# Varying a nanobody against a MIP18 family-like protein

The target is a MIP18 family-like domain-containing protein from Alphaproteobacteria.

Target sequence: MKPQILAALATVDDPELGIDIVALGLVRRLDIGDGTVHVELMMTTPTCPLGSLIGENARAAVEKALGAGWTVTVAIDKAAVWSPELADPAVRSRFERQPSRFEAAVSKLAAGLFGR

Starting nanobody, numbered sequentially along the chain: EVQLVESGGGLVQPGGSLRLSCAASGFTFNIYHMSWVRQAPGKGLEWVATIESIGGDTYYVDSVKGRFTISRDNAKKSLYLQMNSLRAEDTAVYYCARTWYRYEYGEFRTIIVHRGQGTLVTVSS

Modelled complex:
Amino acid sequence: MKPQILAALATVDDPELGIDIVALGLVRRLDIGDGTVHVELMMTTPTCPLGSLIGENARAAVEKALGAGWTVTVAIDKAAVWSPELADPAVRSRFERQPSRFEAAVSKLAAGLFGR
Amino acid sequence: EVQLVESGGGLVQPGGSLRLSCAASGFTFNIYHMSWVRQAPGKGLEWVATIESIGGDTYYVDSVKGRFTISRDNAKKSLYLQMNSLRAEDTAVYYCARTWYRYEYGEFRTIIVHRGQGTLVTVSS
Repeated sequence: MKPQILAALATVDDPELGIDIVALGLVRRLDIGDGTVHVELMMTTPTCPLGSLIGENARAAVEKALGAGWTVTVAIDKAAVWSPELADPAVRSRFERQPSRFEAAVSKLAAGLFGR
Repeated sequence: EVQLVESGGGLVQPGGSLRLSCAASGFTFNIYHMSWVRQAPGKGLEWVATIESIGGDTYYVDSVKGRFTISRDNAKKSLYLQMNSLRAEDTAVYYCARTWYRYEYGEFRTIIVHRGQGTLVTVSS
């Protein structure tokens, strides 16, 4: 059931990023036993207004995967500080790319062409 | 009152077999993941095997794969460990345990909620 619970959570996206909460490293803790699953999440920003929506989507996804007889609870740790280093390496490059550096490099190249 | 009572330990020669039993009472046995954990002399607890409450999936530490078989009988509220091809390094006190899974830092581990008093297994020539 461990892979089943993680797979269910992986269907839940952060709607601002379009990346699932497992890949983002937002699943801080799962406690599984005694007919219950407790999920602790964090958010990519401490003031994320979508935290309760994401939490309810996570609860519903796990409940659907496990079926009747399981109690699923979700808590959001608003004090936790997320960083891209918590994300899966496959998605981490989206955050380690520095658009301002890329934009600055392109701007520098354009400026060089005009002979500045 | 939760009780877990292990039995079936003893002295056995290398290559031998033992079957451990655990009688459970005082809780709803069939909804709990159950595990065997062991403690070798002078060492900490080592997780050995888990059998899940639903679906009956089983998991083993690498050192016992292919030699040990965990099983349960929910009607009898009993947990078992069949140990074959025993080695000296299997010498330990074996505990029956009620367990959870905990996921943290990208990994699952087994959390002991309750355990019995243990049964001694000695593998010696």

All structures and outcomes described here are computed predictions that no measurement has verified.

1. Might p.Gly106Arg + p.Phe108Trp be expected to bind the target more poorly than the starting template? Prediction: No; it should bind better. In the binder's CDR3 loop, Gly106 has no stable contact, whereas Arg106 reaches target Asp88 for a salt bridge and hydrogen-bonds to the backbone of target Val22, Ala23 and Leu86. Trp108, like the phenylalanine before it, rests on target Lys2, Leu6, Leu30 and Ile32. The new polar bonds may explain the gain, though neither change is tested alone. This design becomes the template.

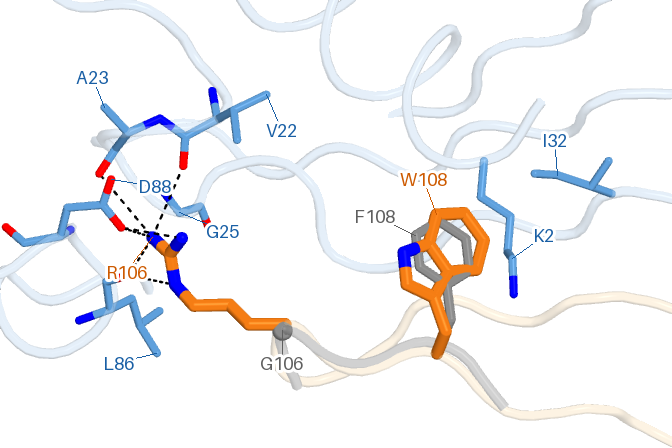
Changes p.Gly106Arg + p.Phe108Trp near target Lys2, Val22, Ile32 and Asp88, with old side chains gray, new ones orange and target residues blue. These views use one predicted model apiece and draw its polar contacts as dashes; only those that persist from model to model count as bonds in the text.

2. How does p.Tyr105Glu + p.Arg106Met compare with the template in affinity? Prediction: It falls far short. The model finds no reliable bound arrangement. Binder Tyr105 only grazes target Arg28, so the likelier cost lies at 106, where methionine cannot reproduce arginine's salt bridge or side-chain hydrogen bonds.

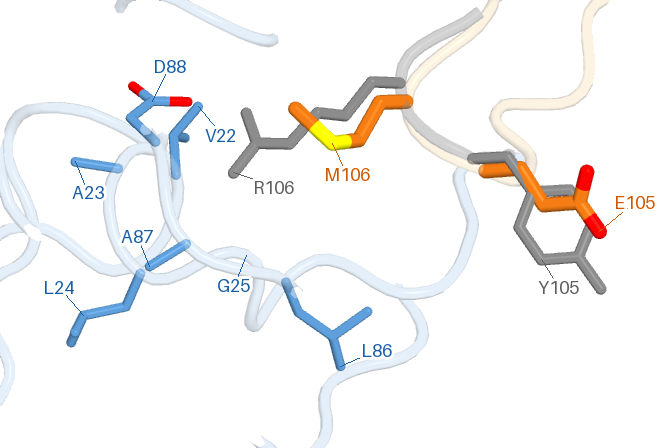
Changes p.Tyr105Glu + p.Arg106Met overlaid on the template's pose, near target Val22, Leu86 and Asp88.

3. What is the consequence of p.Ile31Lys + p.Tyr103Ile for target engagement? Prediction: Probably much weaker engagement. The variant cannot be placed with confidence. In the template, Ile31 of CDR1 is peripheral, while Tyr103 of CDR3 lies against target Leu6, Val27 and Leu30 and shares a backbone hydrogen bond with Leu30. A shorter, branched isoleucine may cover this hydrophobic patch poorly.

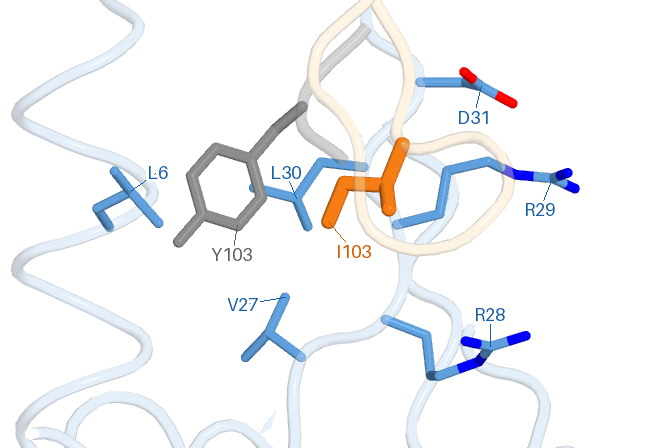
Change p.Tyr103Ile overlaid on the template's pose, near target Leu6, Val27 and Leu30.

4. What impact does p.Tyr32Lys + p.Glu104Asn have on binding strength? Prediction: It is essentially unaffected. Binder Lys32 keeps tyrosine's contact with target Asp34 and adds a salt bridge, while binder position 104 stays marginal. Binder Tyr105 gains contacts with target Arg28 and Leu86, but binder Arg102 stops leaning on target Arg29. The added contacts bring no clear benefit, so the template stays.

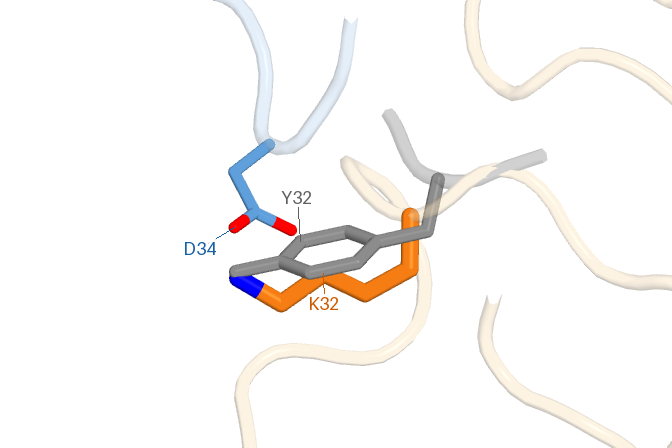
Change p.Tyr32Lys beside target Asp34.

5. Can p.Arg102Asn + p.Tyr103Phe out-bind the template? Prediction: No, it falls far short. No dependable complex emerges. Binder Arg102 forms a salt bridge with target Asp31, despite lying against the like-charged target Arg29, and neutral asparagine cannot replace that bridge. Phenylalanine keeps the ring at 103 but drops the hydroxyl, and either loss could matter.

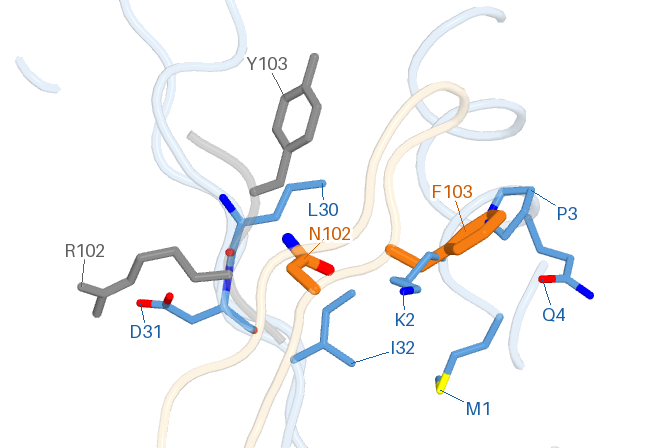
Changes p.Arg102Asn + p.Tyr103Phe overlaid on the template's pose, near target Leu30, Asp31 and Ile32.

6. What does p.Arg102Leu + p.Trp108Tyr do to affinity? Prediction: It lowers it sharply. With the bound position uncertain, the explanation must come from the template. Leucine offers target Asp31 no positive charge, and tyrosine brings a smaller, more polar ring to target Leu6, Leu30 and Ile32.

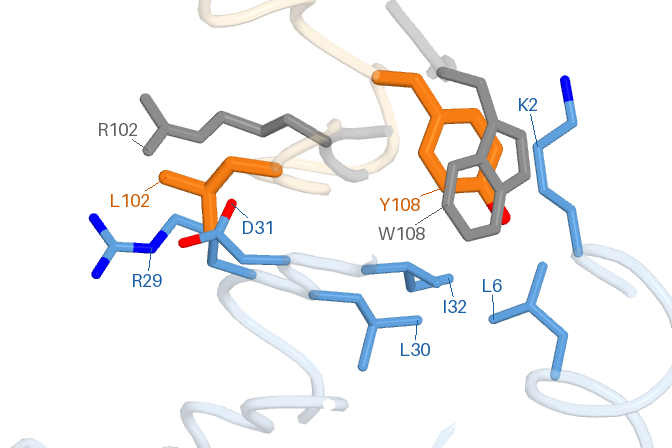
Changes p.Arg102Leu + p.Trp108Tyr overlaid on the template's pose, near target Leu6, Asp31 and Ile32.

7. Might p.Tyr101Leu + p.Tyr103Asn be expected to bind more poorly? Prediction: Yes, much poorer binding is expected. The model cannot settle on a placement. The template's Tyr101 and Tyr103 make backbone hydrogen bonds with target Ile32 and Leu30, respectively, pairing CDR3 with a target strand. Their rings probably support that pairing by covering nearby side chains, including target Lys2 and Leu6.

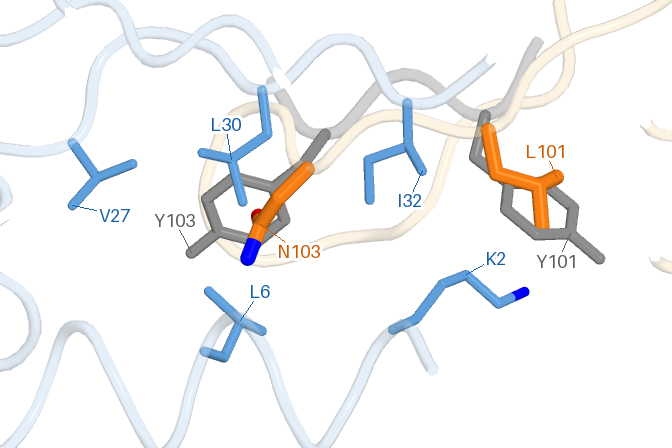
Changes p.Tyr101Leu + p.Tyr103Asn overlaid on the template's pose, near target Lys2, Leu30 and Ile32.

8. How does p.Arg98Ile + p.Trp108Arg compare with the template in affinity? Prediction: It falls far below it. No trustworthy pose results. Isoleucine removes the salt bridge from CDR3's Arg98 to target Asp34. Arginine at 108 would put a positive charge on a hydrophobic surface beside target Lys2, a plausible further penalty.

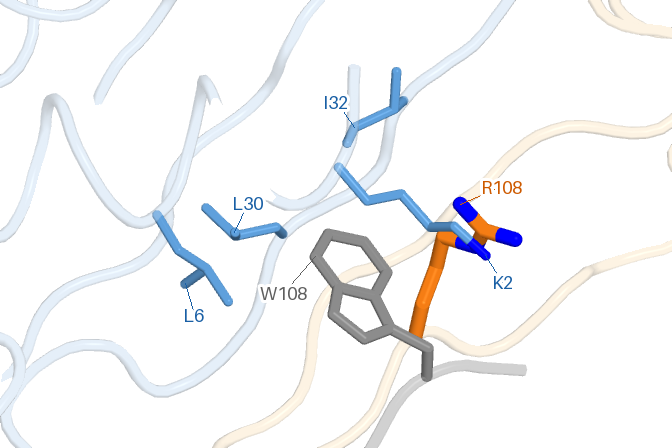
Change p.Trp108Arg overlaid on the template's pose, near target Lys2, Leu6, Leu30 and Ile32.

9. What follows for target engagement from p.Arg102Trp + p.Tyr103Val? Prediction: Probably far weaker engagement. The complex is too uncertain to inspect. Tryptophan cannot form a salt bridge with target Asp31, and valine is probably too short to stand in for tyrosine over target Leu6, Val27 and Leu30.

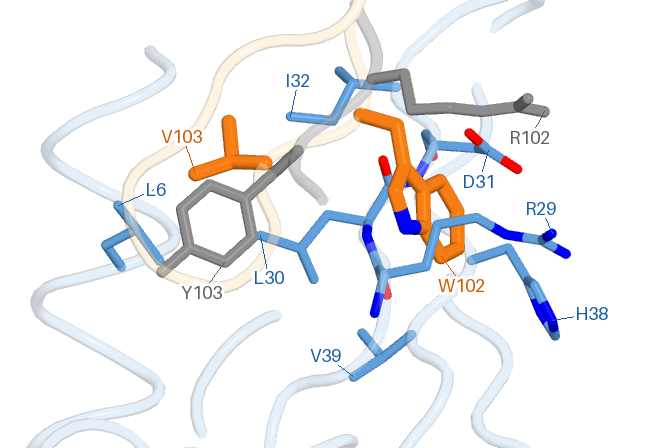
Changes p.Arg102Trp + p.Tyr103Val overlaid on the template's pose, near target Leu6, Leu30 and Asp31.

10. How does p.Tyr32Arg + p.Arg102Trp affect binding strength? Prediction: It decreases greatly. There is no convincing bound structure, even with binder Tyr103 intact. Since binder position 32 accepts a positive charge in design 4, suspicion falls mainly on replacing Arg102, the partner of target Asp31.

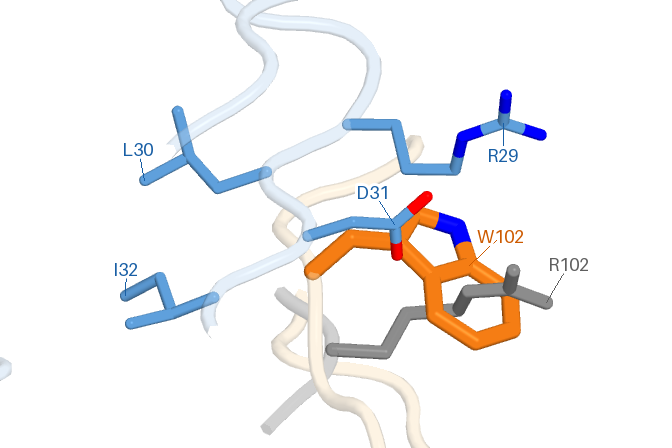
Change p.Arg102Trp overlaid on the template's pose, near target Arg29 and Asp31.

11. Can p.Ile31Ala + p.Arg98Leu out-bind the template? Prediction: No, it roughly ties. Binder Ala31 forms backbone hydrogen bonds with target Asp34 and Gly35, which isoleucine only brushes. Meanwhile, target Asp34 loses its salt bridge to binder position 98 and its contacts with binder Trp100. Gains and losses may cancel, and the template is unchanged.

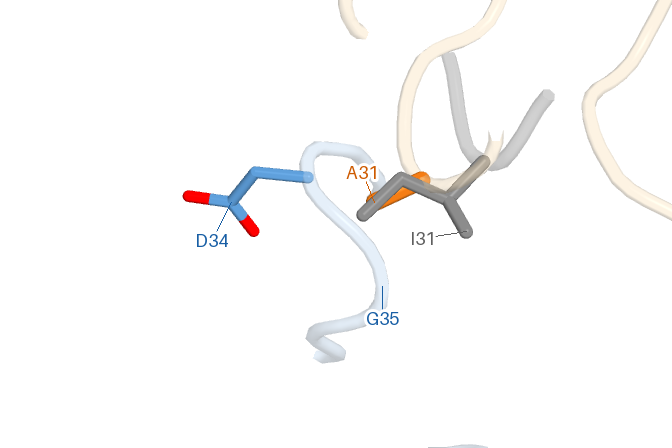
Change p.Ile31Ala beside target Asp34 and Gly35.

12. What does p.Ile31Leu + p.His33Leu do to affinity? Prediction: It raises it. Binder Leu31 settles against target Gly35 with a backbone hydrogen bond, Leu33 remains a light contact, and binder Tyr101 picks up target Met1. Leucine branches farther from the backbone than isoleucine, which may let CDR1 approach the target loop. Both changes enter the template.

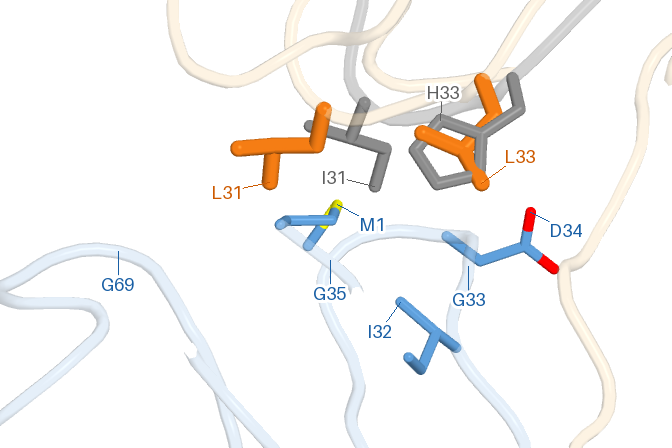
Changes p.Ile31Leu + p.His33Leu near target Met1, Ile32 and Gly35.

13. Might p.Arg106Glu + p.Trp108Tyr be expected to bind more poorly than the updated template? Prediction: Yes, far poorer binding is expected. The variant has no reliable placement. Glutamate would face target Asp88 with a like charge and cannot donate arginine's hydrogen bonds, while tyrosine offers less hydrophobic surface than tryptophan.

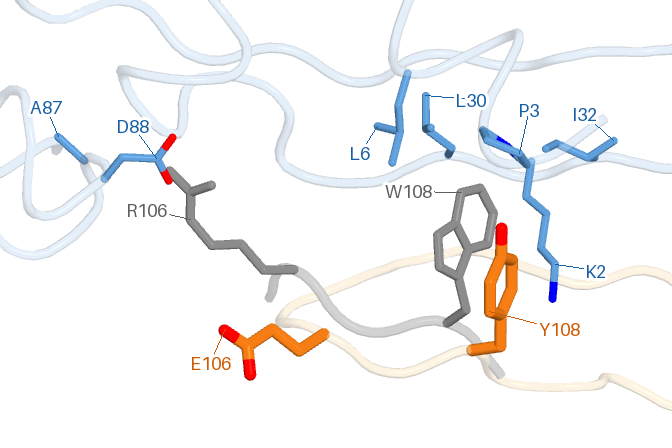
Changes p.Arg106Glu + p.Trp108Tyr overlaid on the template's pose, near target Leu6, Ile32 and Asp88.

14. How does p.Glu52Asp + p.Arg102Gly compare with the template in affinity? Prediction: It trails by a wide margin. Its binding geometry is unresolved. Glu52 in CDR2 hydrogen-bonds to the backbone of target Met1, which the shorter aspartate may not reach. Glycine gives up the bridge to target Asp31 and may loosen CDR3.

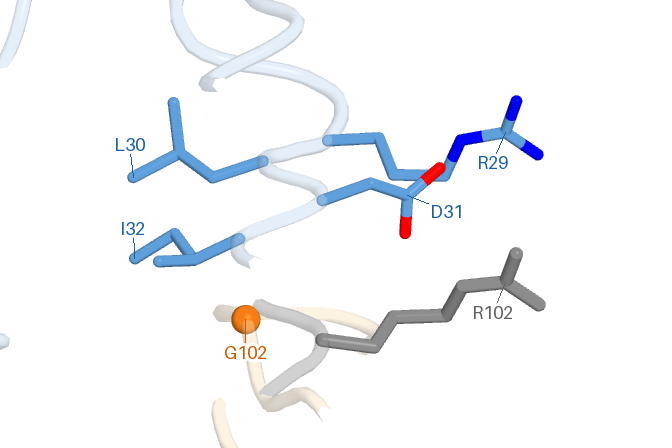
Change p.Arg102Gly overlaid on the template's pose, near target Arg29 and Asp31.

15. What is the consequence of p.Leu33Trp + p.Tyr103Leu for engagement? Prediction: Probably much weaker engagement. No credible complex is found. Tryptophan might crowd target Met1, Ile32 and Gly33, which binder Leu33 only skims. Leucine at 103 echoes the isoleucine and valine designs, suggesting that hydrophobicity alone is insufficient there.

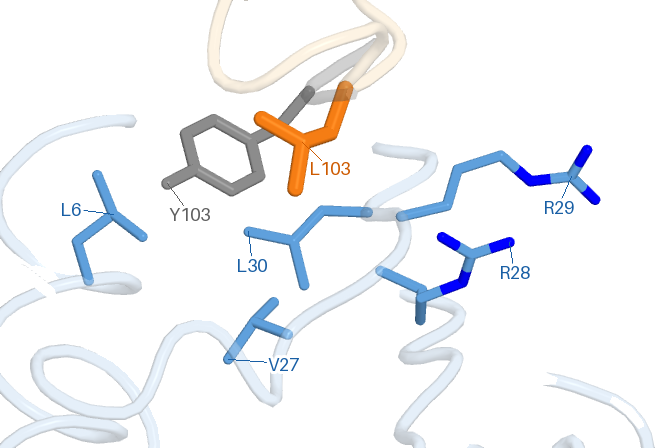
Change p.Tyr103Leu overlaid on the template's pose, near target Leu6, Val27 and Leu30.

16. What impact does p.Arg98Ala + p.Tyr103Met have on binding strength? Prediction: It decreases steeply. Binder Met103 keeps the backbone bond and the contacts with target Val27 and Leu30, but misses Leu6. Ala98 loses the bridge to target Asp34, and CDR1 and CDR2 contacts rearrange. Design 11 tolerates losing that bridge, albeit with possible compensation, so the missing tyrosine is the likelier cause.

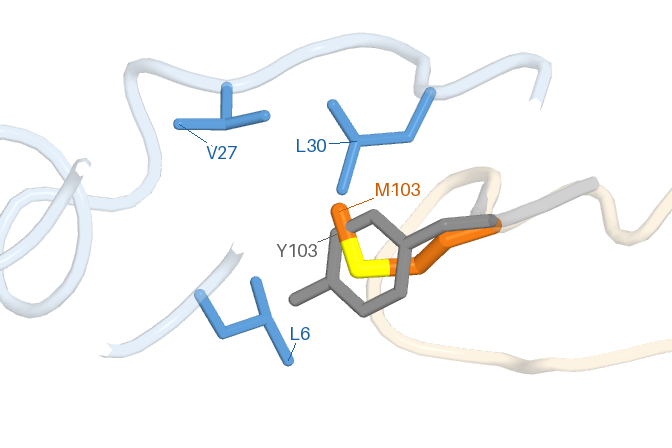
Change p.Tyr103Met near target Leu6, Val27 and Leu30.

17. Can p.Tyr32Ala + p.Leu33Ile out-bind the template? Prediction: Yes, by a wide margin. Binder Ile33 sits against target Ile32, which leucine only grazes. Ala32 largely gives up tyrosine's contact with target Asp34, while binder Leu31 now meets that residue and bonds to its backbone. Removing the bulky ring may let CDR1 fit more closely, though the two effects cannot be separated. Both changes join the template.

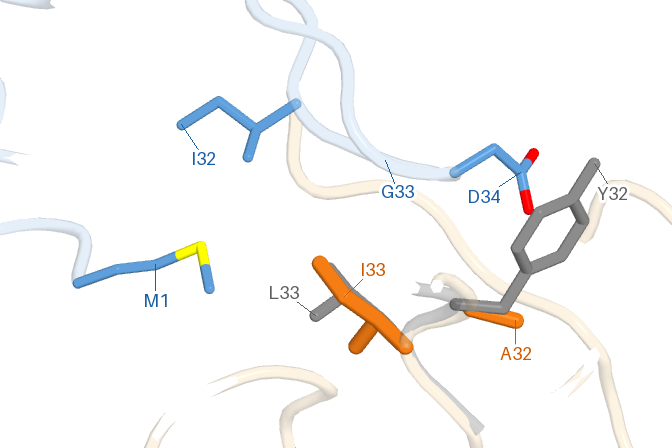
Changes p.Tyr32Ala + p.Leu33Ile near target Ile32, Gly33 and Asp34.

18. What does p.Ile54Trp + p.Tyr101Asp do to affinity? Prediction: It lowers it. In CDR2, Trp54 retains contact with target Trp70 and adds target Met1 and Gln4. Binder Asp101 keeps its backbone bond and still touches target Lys2, but no longer covers target Met1 and Ile32. That lost hydrophobic contact may outweigh any gain at 54, and the template stays.

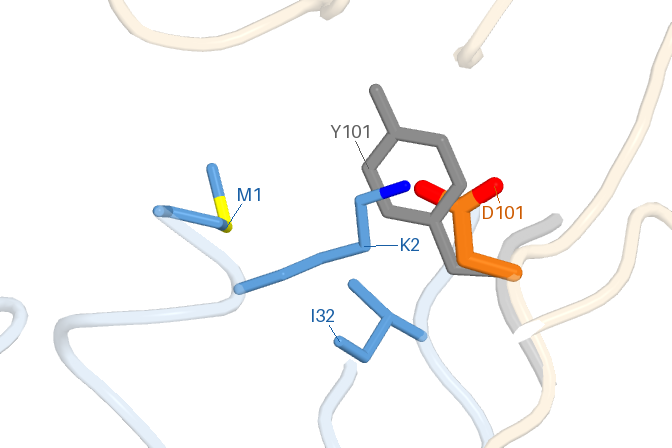
Change p.Tyr101Asp near target Met1, Lys2 and Ile32.

The best overall is design 17, predicted to bind far better than the starting nanobody. Relative to the start, it carries p.Ile31Leu + p.Tyr32Ala + p.His33Ile + p.Gly106Arg + p.Phe108Trp.

Final sequence: EVQLVESGGGLVQPGGSLRLSCAASGFTFNLAIMSWVRQAPGKGLEWVATIESIGGDTYYVDSVKGRFTISRDNAKKSLYLQMNSLRAEDTAVYYCARTWYRYEYREWRTIIVHRGQGTLVTVSS

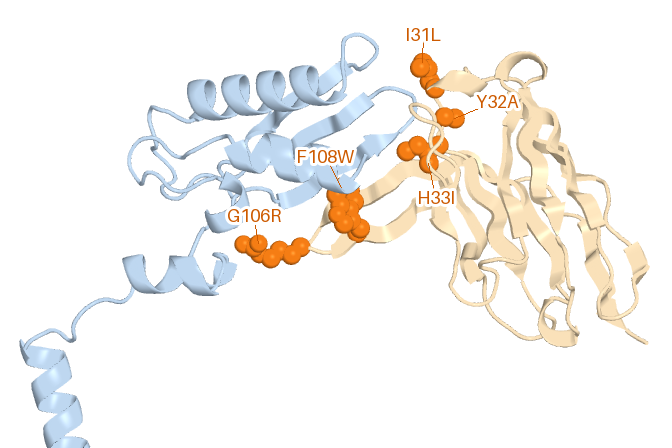
The whole final complex, with the target pale blue, the binder pale orange and side chains that differ from the start as orange spheres.

The predictions favor a CDR3 that pairs its backbone with the target strand at Leu30 and Ile32 and covers the adjoining hydrophobic surface with aromatic side chains: Tyr101, Tyr103 and Trp108. They also favor arginine at binder positions 102 and 106, facing target Asp31 and Asp88. Binder Arg98 appears more negotiable. In CDR1, the preferred combination is Leu31, a small Ala32 and Ile33, with backbone bonds to target Asp34 and Gly35.

The predictions disfavor replacing binder Arg102 or Tyr103, removing the positive charge at 106, shrinking Tyr101, or putting tyrosine or arginine at 108. Because every design makes its changes in pairs, these preferences are inferred from combinations, and they are best supported at 102 and 103.